Fitting a helical minibinder to a Bacillota carrier protein-like domain

How does a small helical protein grip a surface that mixes greasy side chains, charged groups and exposed backbone? It has to cover the nonpolar parts closely while leaving the polar atoms a partner, whether from the binder or from water. That is the problem posed by this site on a putative Se/S carrier protein-like domain-containing protein from Bacillota. Nothing here comes from a binding experiment: the structures and the effects are all predictions.

Target sequence: MKHYILFHSYTSGLALESLLKKEKIKYTIVPTPRELSVSCGICMEYKKEDEEAIKKLVDGNSISIIGFKSLEKTYKSFY

Starting binder, 82 residues: QQNLKYEKYEKFFEEAKRFVEYFAANGNDTDFRKAALFFLRRFENGQDPETILKIIEAMEKDYPDHREFFEPIKEIFKRALQ

The predicted pose of the binder on its target:
């Protein structure tokens, strides 16, 4: 299962990325999965174990995001 | 291949970075300047060239009227990946 943070804007993405680097939380900037294409074409992938820490940072710094979404990415060749 | 990106790609990264810095610092479109700064952070954070190319293609869909930014950067990365 993969976990993503969807941004409202590139401004929000910059703010969140800066915080996660400062707190040394791993993340990956990726193109937004087609299933989640609701706004910005870029999003942030993160590990589930860091989710609570990231939510606290978002809330504590009033970062405007669309939300947290998860996708199952197994058996892509099975229908 | 991660270890080679600074040595093999250094001059391409510096060329692209200077170009992106110009757009992040100049112009009246504050929203696009933030997008350019976001893209600049990809170089500063050491993402691989193939991922950067995918990111720029996704950003281009958000800003289809900014060929003057996207086309030169895509050309630089195509040369880097040859």
């Amino acid at each position: 299962m993969k976990h993503y943070i969807l941004f409202h804007s590139y401004t929000s993405g910059l703010a969140l990325e800066s915080l996660l680097k400062k707190e040394k939380i791993k993340y990956t900037i990726v193109p937004t999965p087609r299933e989640l294409s609701v706004s910005c074409g870029i999003c942030m992938e993160y590990k589930k174990e860091d989710e609570e820490a990231i939510k606290k940072l978002v809330d504590g710094n009033s970062i405007s995001i669309i939300g947290f979404k998860s996708l199952e990415k197994t058996y892509k060749s099975f229908y | 291949q991660q270890n080679l990106k600074y040595e093999k790609y250094e001059k391409f990264f510096e060329e692209a970075k200077r170009f992106v810095e110009y757009f992040a610092a100049n112009g009246n479109d504050t929203d696009f300047r933030k997008a350019a700064l976001f893209f600049l952070r990809r170089f500063e954070n050491g993402q691989d060239p193939e991922t950067i190319l995918k990111i720029i293609e996704a950003m281009e869909k958000d800003y289809p009227d900014h060929r003057e930014f996207f086309e030169p950067i895509k050309e630089i990365f195509k040369r880097a990946l040859q």

On the target, a helix supplies Tyr10, Gly13, Leu14, Glu17 and Lys21, strands supply Ile29, Pro31 and Ile42, and loops add Phe7 and the stretch from Ser39 to Gly41. The binder meets this surface mainly with its second and third helices. Each candidate makes one change to the baseline, which is the best design so far.

The first candidate, p.Arg42Lys, makes predicted binding much weaker. In the binder's second helix, Arg42 forms a salt bridge with target Glu17 and rests against target Ile29. With lysine, no reliable bound arrangement emerges. Since the positive charge is preserved, the loss probably concerns arginine's reach or its flat guanidinium group, which offers hydrogen bonds in several directions.

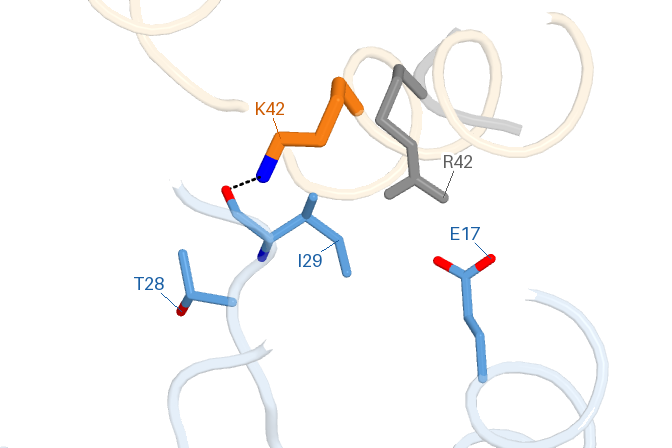
The p.Arg42Lys change near target Glu17, Thr28 and Ile29, with the old side chain in gray, the new one in orange and target residues in blue. Dashes in these pictures mark polar contacts in a single prediction; the text follows the consensus of the predictions, so the two can differ.

With p.Ile55Met, computed binding goes down. This third-helix position touches target Ile29 and Ile42 with either side chain. Binder Arg41 even gains a hydrogen bond to target Ser18, and binder Ala58 meets target Gly41, so lost contacts do not explain the result. Flexible methionine may pay more to settle into place than branched isoleucine does.

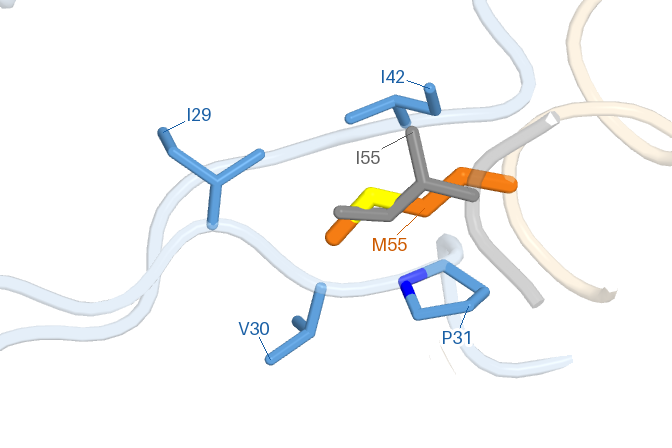
The p.Ile55Met change beside target Ile29, Val30, Pro31 and Ile42.

The predicted effect of p.Phe43Leu is positive, and it enters the baseline. Neither residue at this second-helix position keeps in contact with the target, and binder Asn45 loses a hydrogen bond to target Tyr27. The contacts offer no reason for the gain, though leucine might improve the binder's own packing.

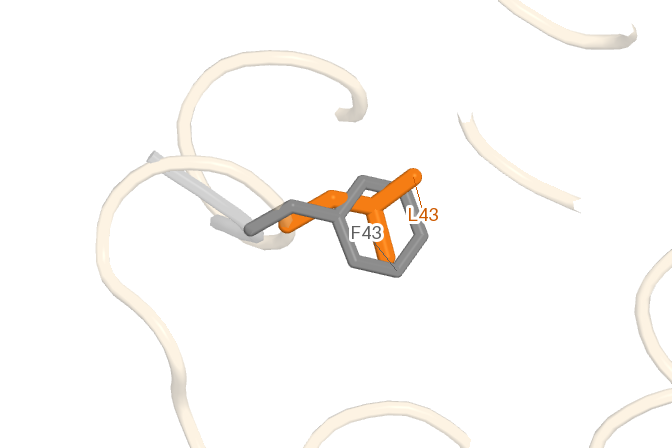
The p.Phe43Leu change, with no target residue near enough to draw.

For p.Arg42Gln, predicted binding is about the same, and the baseline keeps arginine. Glutamine replaces the salt bridge to target Glu17 with a neutral hydrogen bond and still lies against target Ile29. In this setting, a suitably placed donor appears able to stand in for the charge.

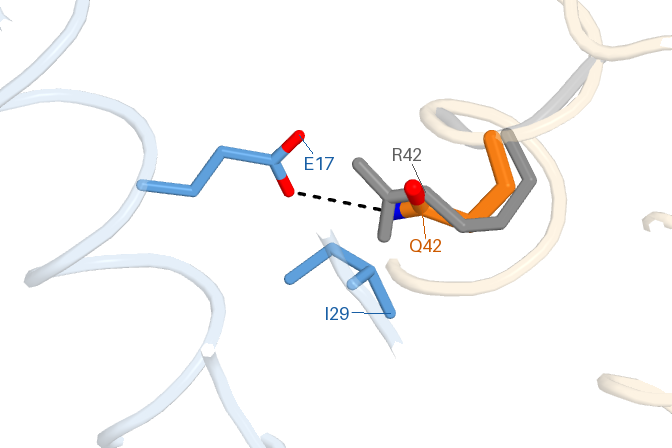
The p.Arg42Gln change with target Glu17 and Ile29.

Next, p.Tyr63Leu is predicted to be harmless, with no gain to justify keeping it. From the loop after the third helix, binder Tyr63 leans on target Tyr10, whereas leucine only grazes it. That ring-to-ring contact seems to contribute little.

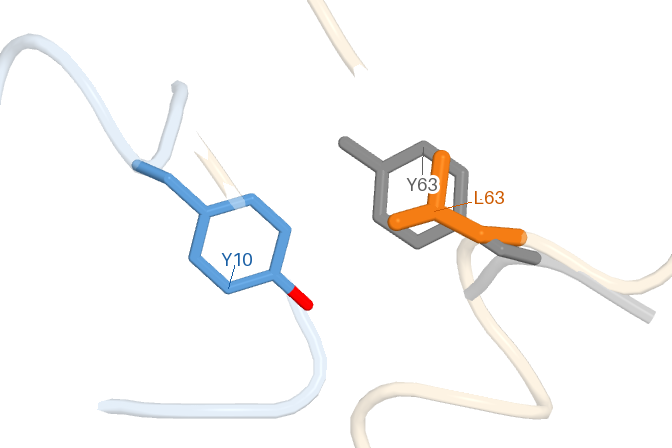
The p.Tyr63Leu change next to target Tyr10.

Computed binding holds level with p.Leu37Ile, so leucine stays. Both isomers reach from the binder's second helix to target Leu14, suggesting that this contact is insensitive to where the side chain branches.

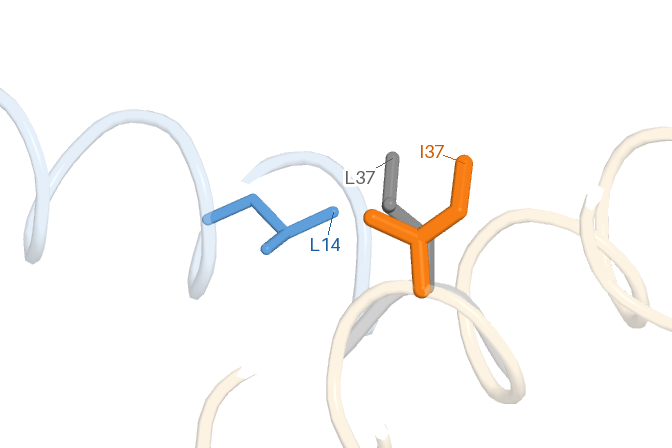
The p.Leu37Ile change next to target Leu14.

The change p.Asp62Ser is computed to be unfavorable. In the third helix, binder Asp62 lies against target Tyr10 and hydrogen-bonds both to that residue and to the backbone of target Gly41. Serine retains only the bond to Tyr10. Its short side chain apparently cannot link the target's helix and loop as the carboxylate does.

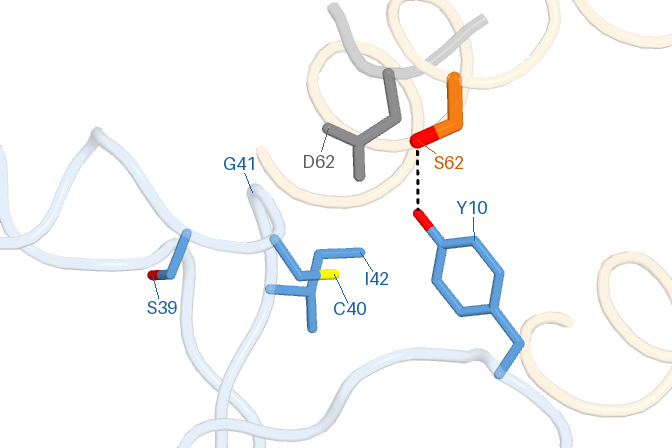
The p.Asp62Ser change among target Tyr10, Ser39, Cys40, Gly41 and Ile42.

Predicted binding is stronger with p.Leu37Glu, which is carried forward. Glutamate still contacts target Leu14, presumably through the nonpolar stem of its side chain, and binder Arg41 gains a hydrogen bond to the backbone of that same leucine. Positions 37 and 41 lie about one helical turn apart, so the new carboxylate may help orient the arginine or stabilize the helix.

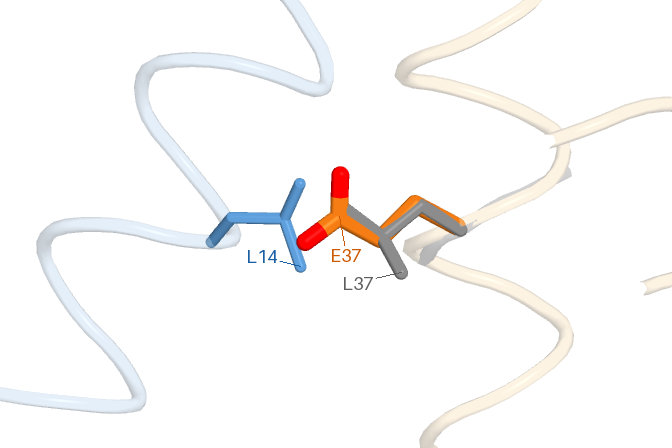
The p.Leu37Glu change next to target Leu14.

A turn along that helix, p.Arg41Tyr has a negative predicted effect. In the current baseline, binder Arg41 lies over target Leu14 and Glu17 and hydrogen-bonds to the Leu14 backbone and to target Ser18. Tyrosine covers Leu14 and Glu17 and extends to target Lys21, but makes neither hydrogen bond. An aromatic ring seems a poor exchange for a flexible, positively charged donor on this polar stretch.

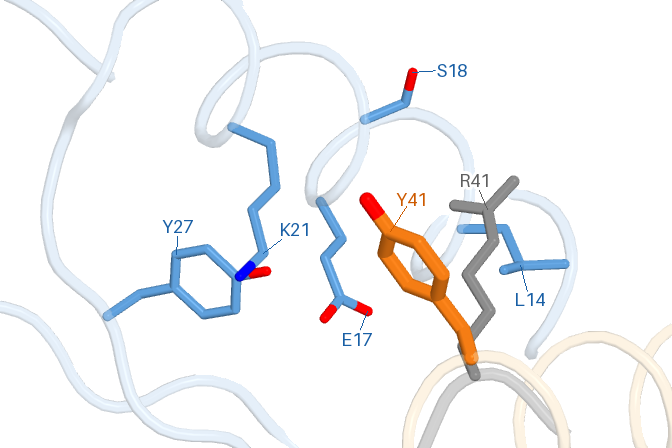
The p.Arg41Tyr change alongside target Leu14, Glu17, Ser18, Lys21 and Tyr27.

Computed binding goes up with p.Gln47Arg, and this candidate becomes the baseline. Binder Gln47, in the loop between the second and third helices, bonds to the backbone of target Ile29 in the starting design but by now scarcely reaches that residue. Arginine restores the backbone hydrogen bond, plausibly thanks to its greater length. Binder Arg41 meanwhile loses its bonds to target Leu14 and Ser18, so those are evidently not required for a good prediction.

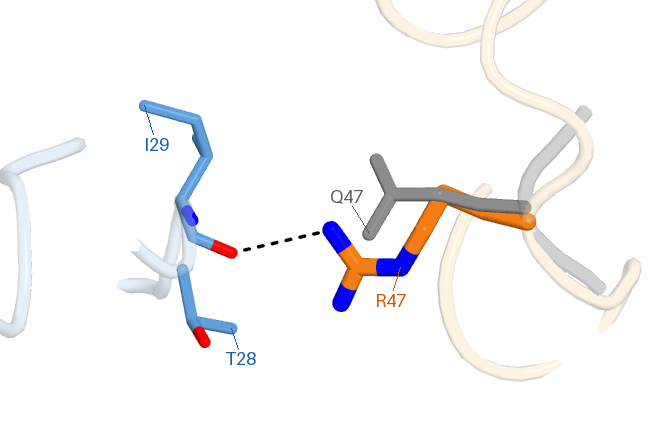
The p.Gln47Arg change beside target Thr28 and Ile29.

Applied to this updated baseline, p.Asp62Ser makes predicted binding much weaker. Binder Asp62 now touches target Cys40 in addition to its links with target Tyr10 and the Gly41 backbone, and the serine variant has no dependable placement on the target. Together with the earlier comparison, this suggests that the aspartate secures its end of the interface.

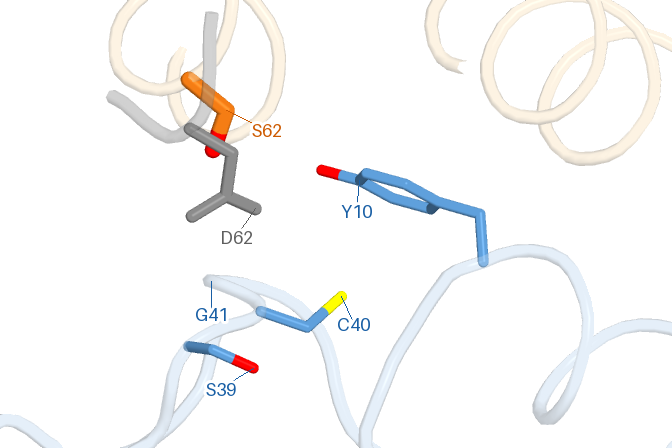
The p.Asp62Ser change with target Tyr10, Ser39, Cys40 and Gly41.

The candidate p.Lys54Ala is predicted to be very harmful. Lys54, in the binder's third helix, only brushes target Pro31. Alanine sits against that proline, and the whole binder shifts. Binder Ile55 gains contact with target Tyr10 and Ile29, and binder Lys61 bonds to the backbone of target Ser39. On the second helix, however, Lys34 and Glu37 leave target Leu14, and Phe38 leaves target Gly13. The shift seems to trade away the more valuable contacts, showing how a residue that hardly meets the target may still influence the docking.

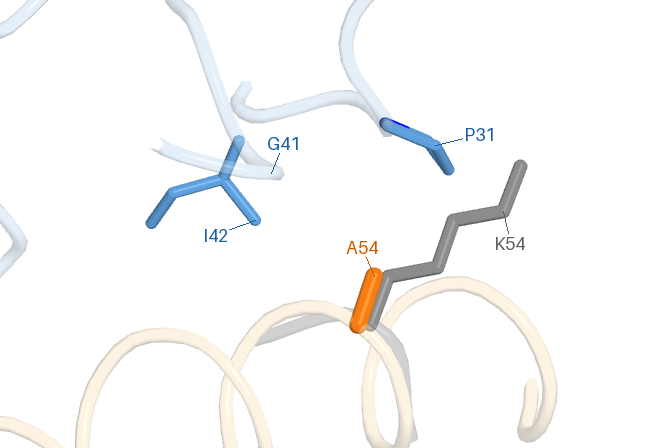
The p.Lys54Ala change near target Pro31, Gly41 and Ile42, with the old binder laid onto the new pose.

With p.Phe38Leu, computed binding falls sharply. Binder Phe38 projects from the second helix into a pocket formed by target Phe7, Tyr10, Gly13, Leu14, Ile29 and Ile42. Glycine has no side chain, which leaves room for a flat ring against the target's helix. Leucine yields no convincing complex, probably because it is nonpolar but too small and too differently shaped to fill the space.

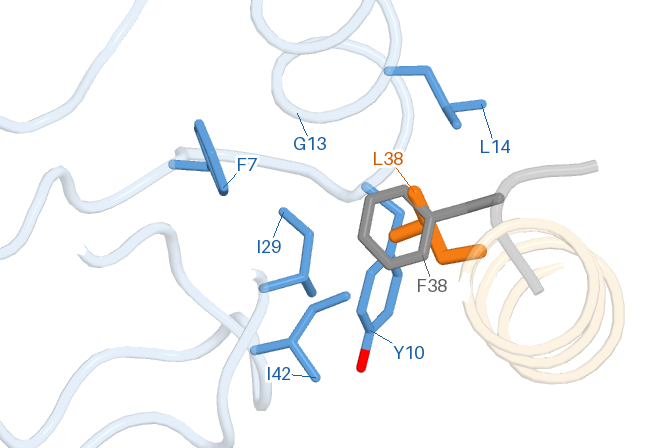
The p.Phe38Leu change amid target Phe7, Tyr10, Gly13, Leu14, Ile29 and Ile42.

The predicted effect of p.Asp31Glu is neutral, and aspartate is retained. Neither acid at this second-helix position has a lasting contact with the target, so the extra methylene presumably finds nothing to engage.

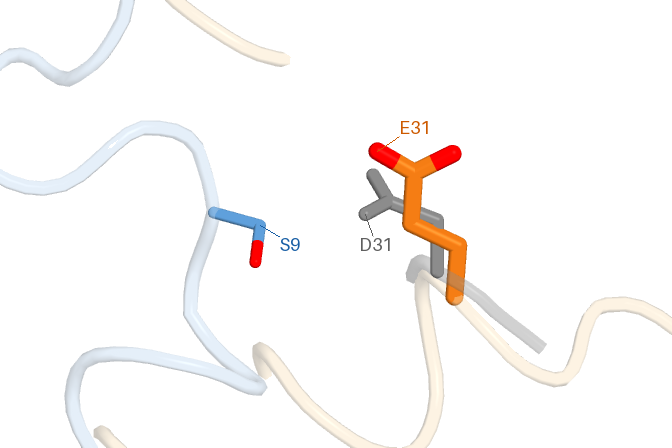
The p.Asp31Glu change near target Ser9.

The change p.Phe38Ala is computed to be strongly unfavorable. Only a methyl group remains where the binder's ring joined the target's helix and strands, and the model cannot place the binder with confidence. A largely vacant pocket is the likely cause.

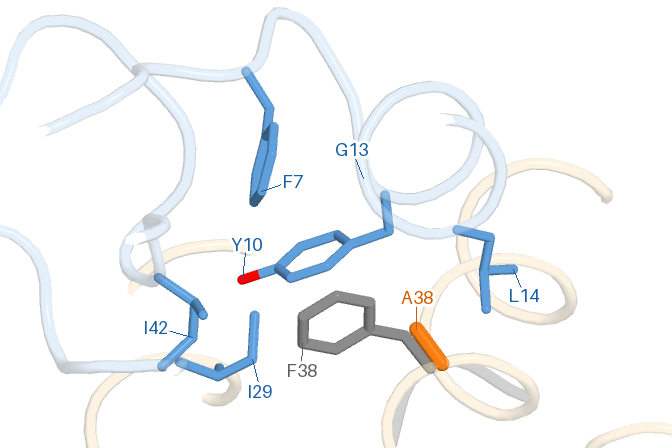
The p.Phe38Ala variant laid onto the earlier design's pose, with target Phe7, Tyr10, Gly13, Leu14, Ile29 and Ile42.

Predicted binding is also far weaker for p.Phe38Ile, again without a trustworthy docked structure. Isoleucine carries its bulk close to the binder's backbone and probably cannot reproduce the ring's broad contact with the pocket walls. As with leucine, hydrophobicity alone appears insufficient.

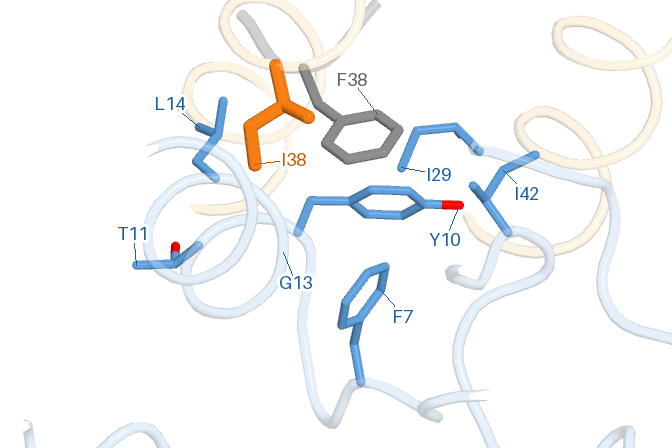
The p.Phe38Ile variant laid onto the earlier design's pose, with target Phe7, Tyr10, Thr11, Gly13, Leu14, Ile29 and Ile42.

For p.Phe38Tyr, the predicted effect is strongly negative. The ring is preserved, yet no well-defined complex results. The added hydroxyl may crowd the pocket or be buried without a hydrogen-bond partner. Taken together, the variants at binder position 38 suggest a pocket that selects for size, flatness and a nonpolar tip at once.

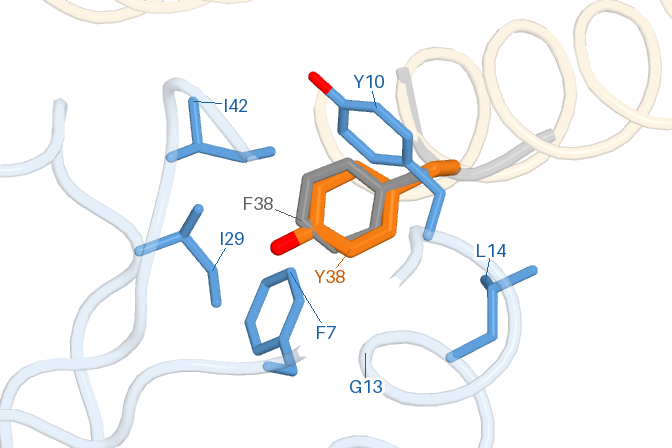
The p.Phe38Tyr change amid target Phe7, Tyr10, Gly13, Leu14, Ile29 and Ile42.

On the present baseline, p.Arg42Gln sends computed binding down, so arginine remains. As before, glutamine keeps contact with target Ile29 and reduces the salt bridge with target Glu17 to a hydrogen bond. The same swap was neutral before the binder acquired Glu37 and Arg47, and these contacts do not explain the difference. A change tolerated in one sequence needs checking again in another.

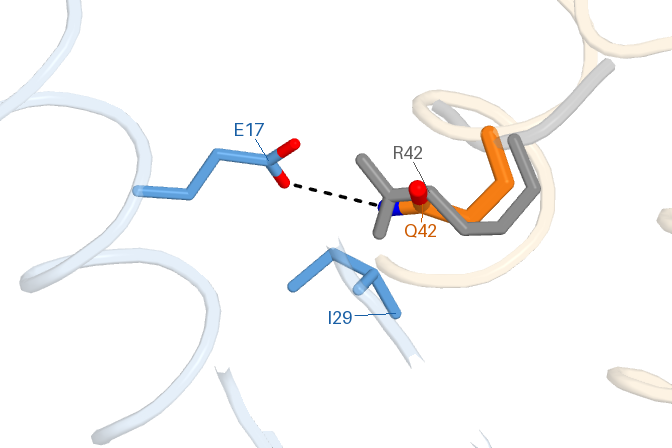
The p.Arg42Gln change on the updated baseline, with target Glu17 and Ile29.

The best design overall carries p.Leu37Glu/p.Phe43Leu/p.Gln47Arg. Its predicted binding is much stronger than that of the starting binder, and its interface is modelled with confidence.

Final binder: QQNLKYEKYEKFFEEAKRFVEYFAANGNDTDFRKAAEFFLRRLENGRDPETILKIIEAMEKDYPDHREFFEPIKEIFKRALQ

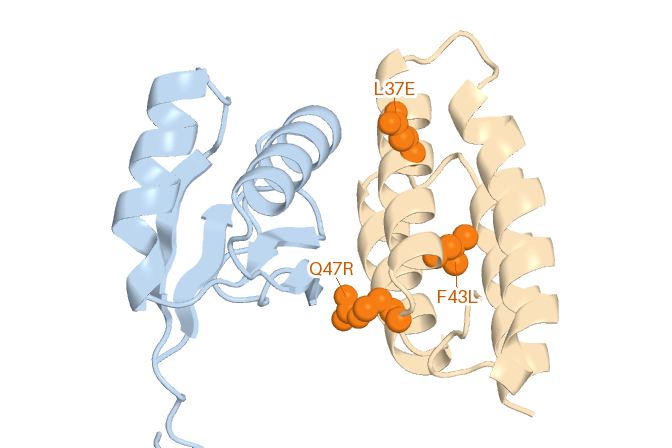
The whole final complex, with the target in pale blue, the binder in pale orange and the side chains that differ from the start as orange spheres.

For this target, the predictions favor a closely fitted nonpolar center flanked by well-placed polar groups. The center is binder Phe38, in the pocket between target Phe7, Tyr10, Gly13, Leu14, Ile29 and Ile42. Binder Ile55, Ala58 and Met59 extend the cover over target Ile42, with isoleucine preferred to methionine at 55. On one flank, binder Arg42 pairs with target Glu17, and binder Arg47 supplies a long hydrogen-bond donor for the backbone of target Ile29. On the other, binder Asp62 offers a carboxylate that connects target Tyr10 to the Gly41 backbone.

Beside target Leu14, the predictions favor glutamate at binder position 37 and arginine over tyrosine at 41. Leucine is preferred at binder position 43 despite having no steady hold on the target, while positions 31 and 63 tolerate the replacements tried. The predictions argue against shrinking or hydroxylating binder Phe38, shortening Asp62 to serine, trimming Lys54 to alanine, or exchanging Arg42 for lysine or, in the improved sequence, glutamine. At the positions that carry this interface, a chemically similar side chain is not a safe substitute.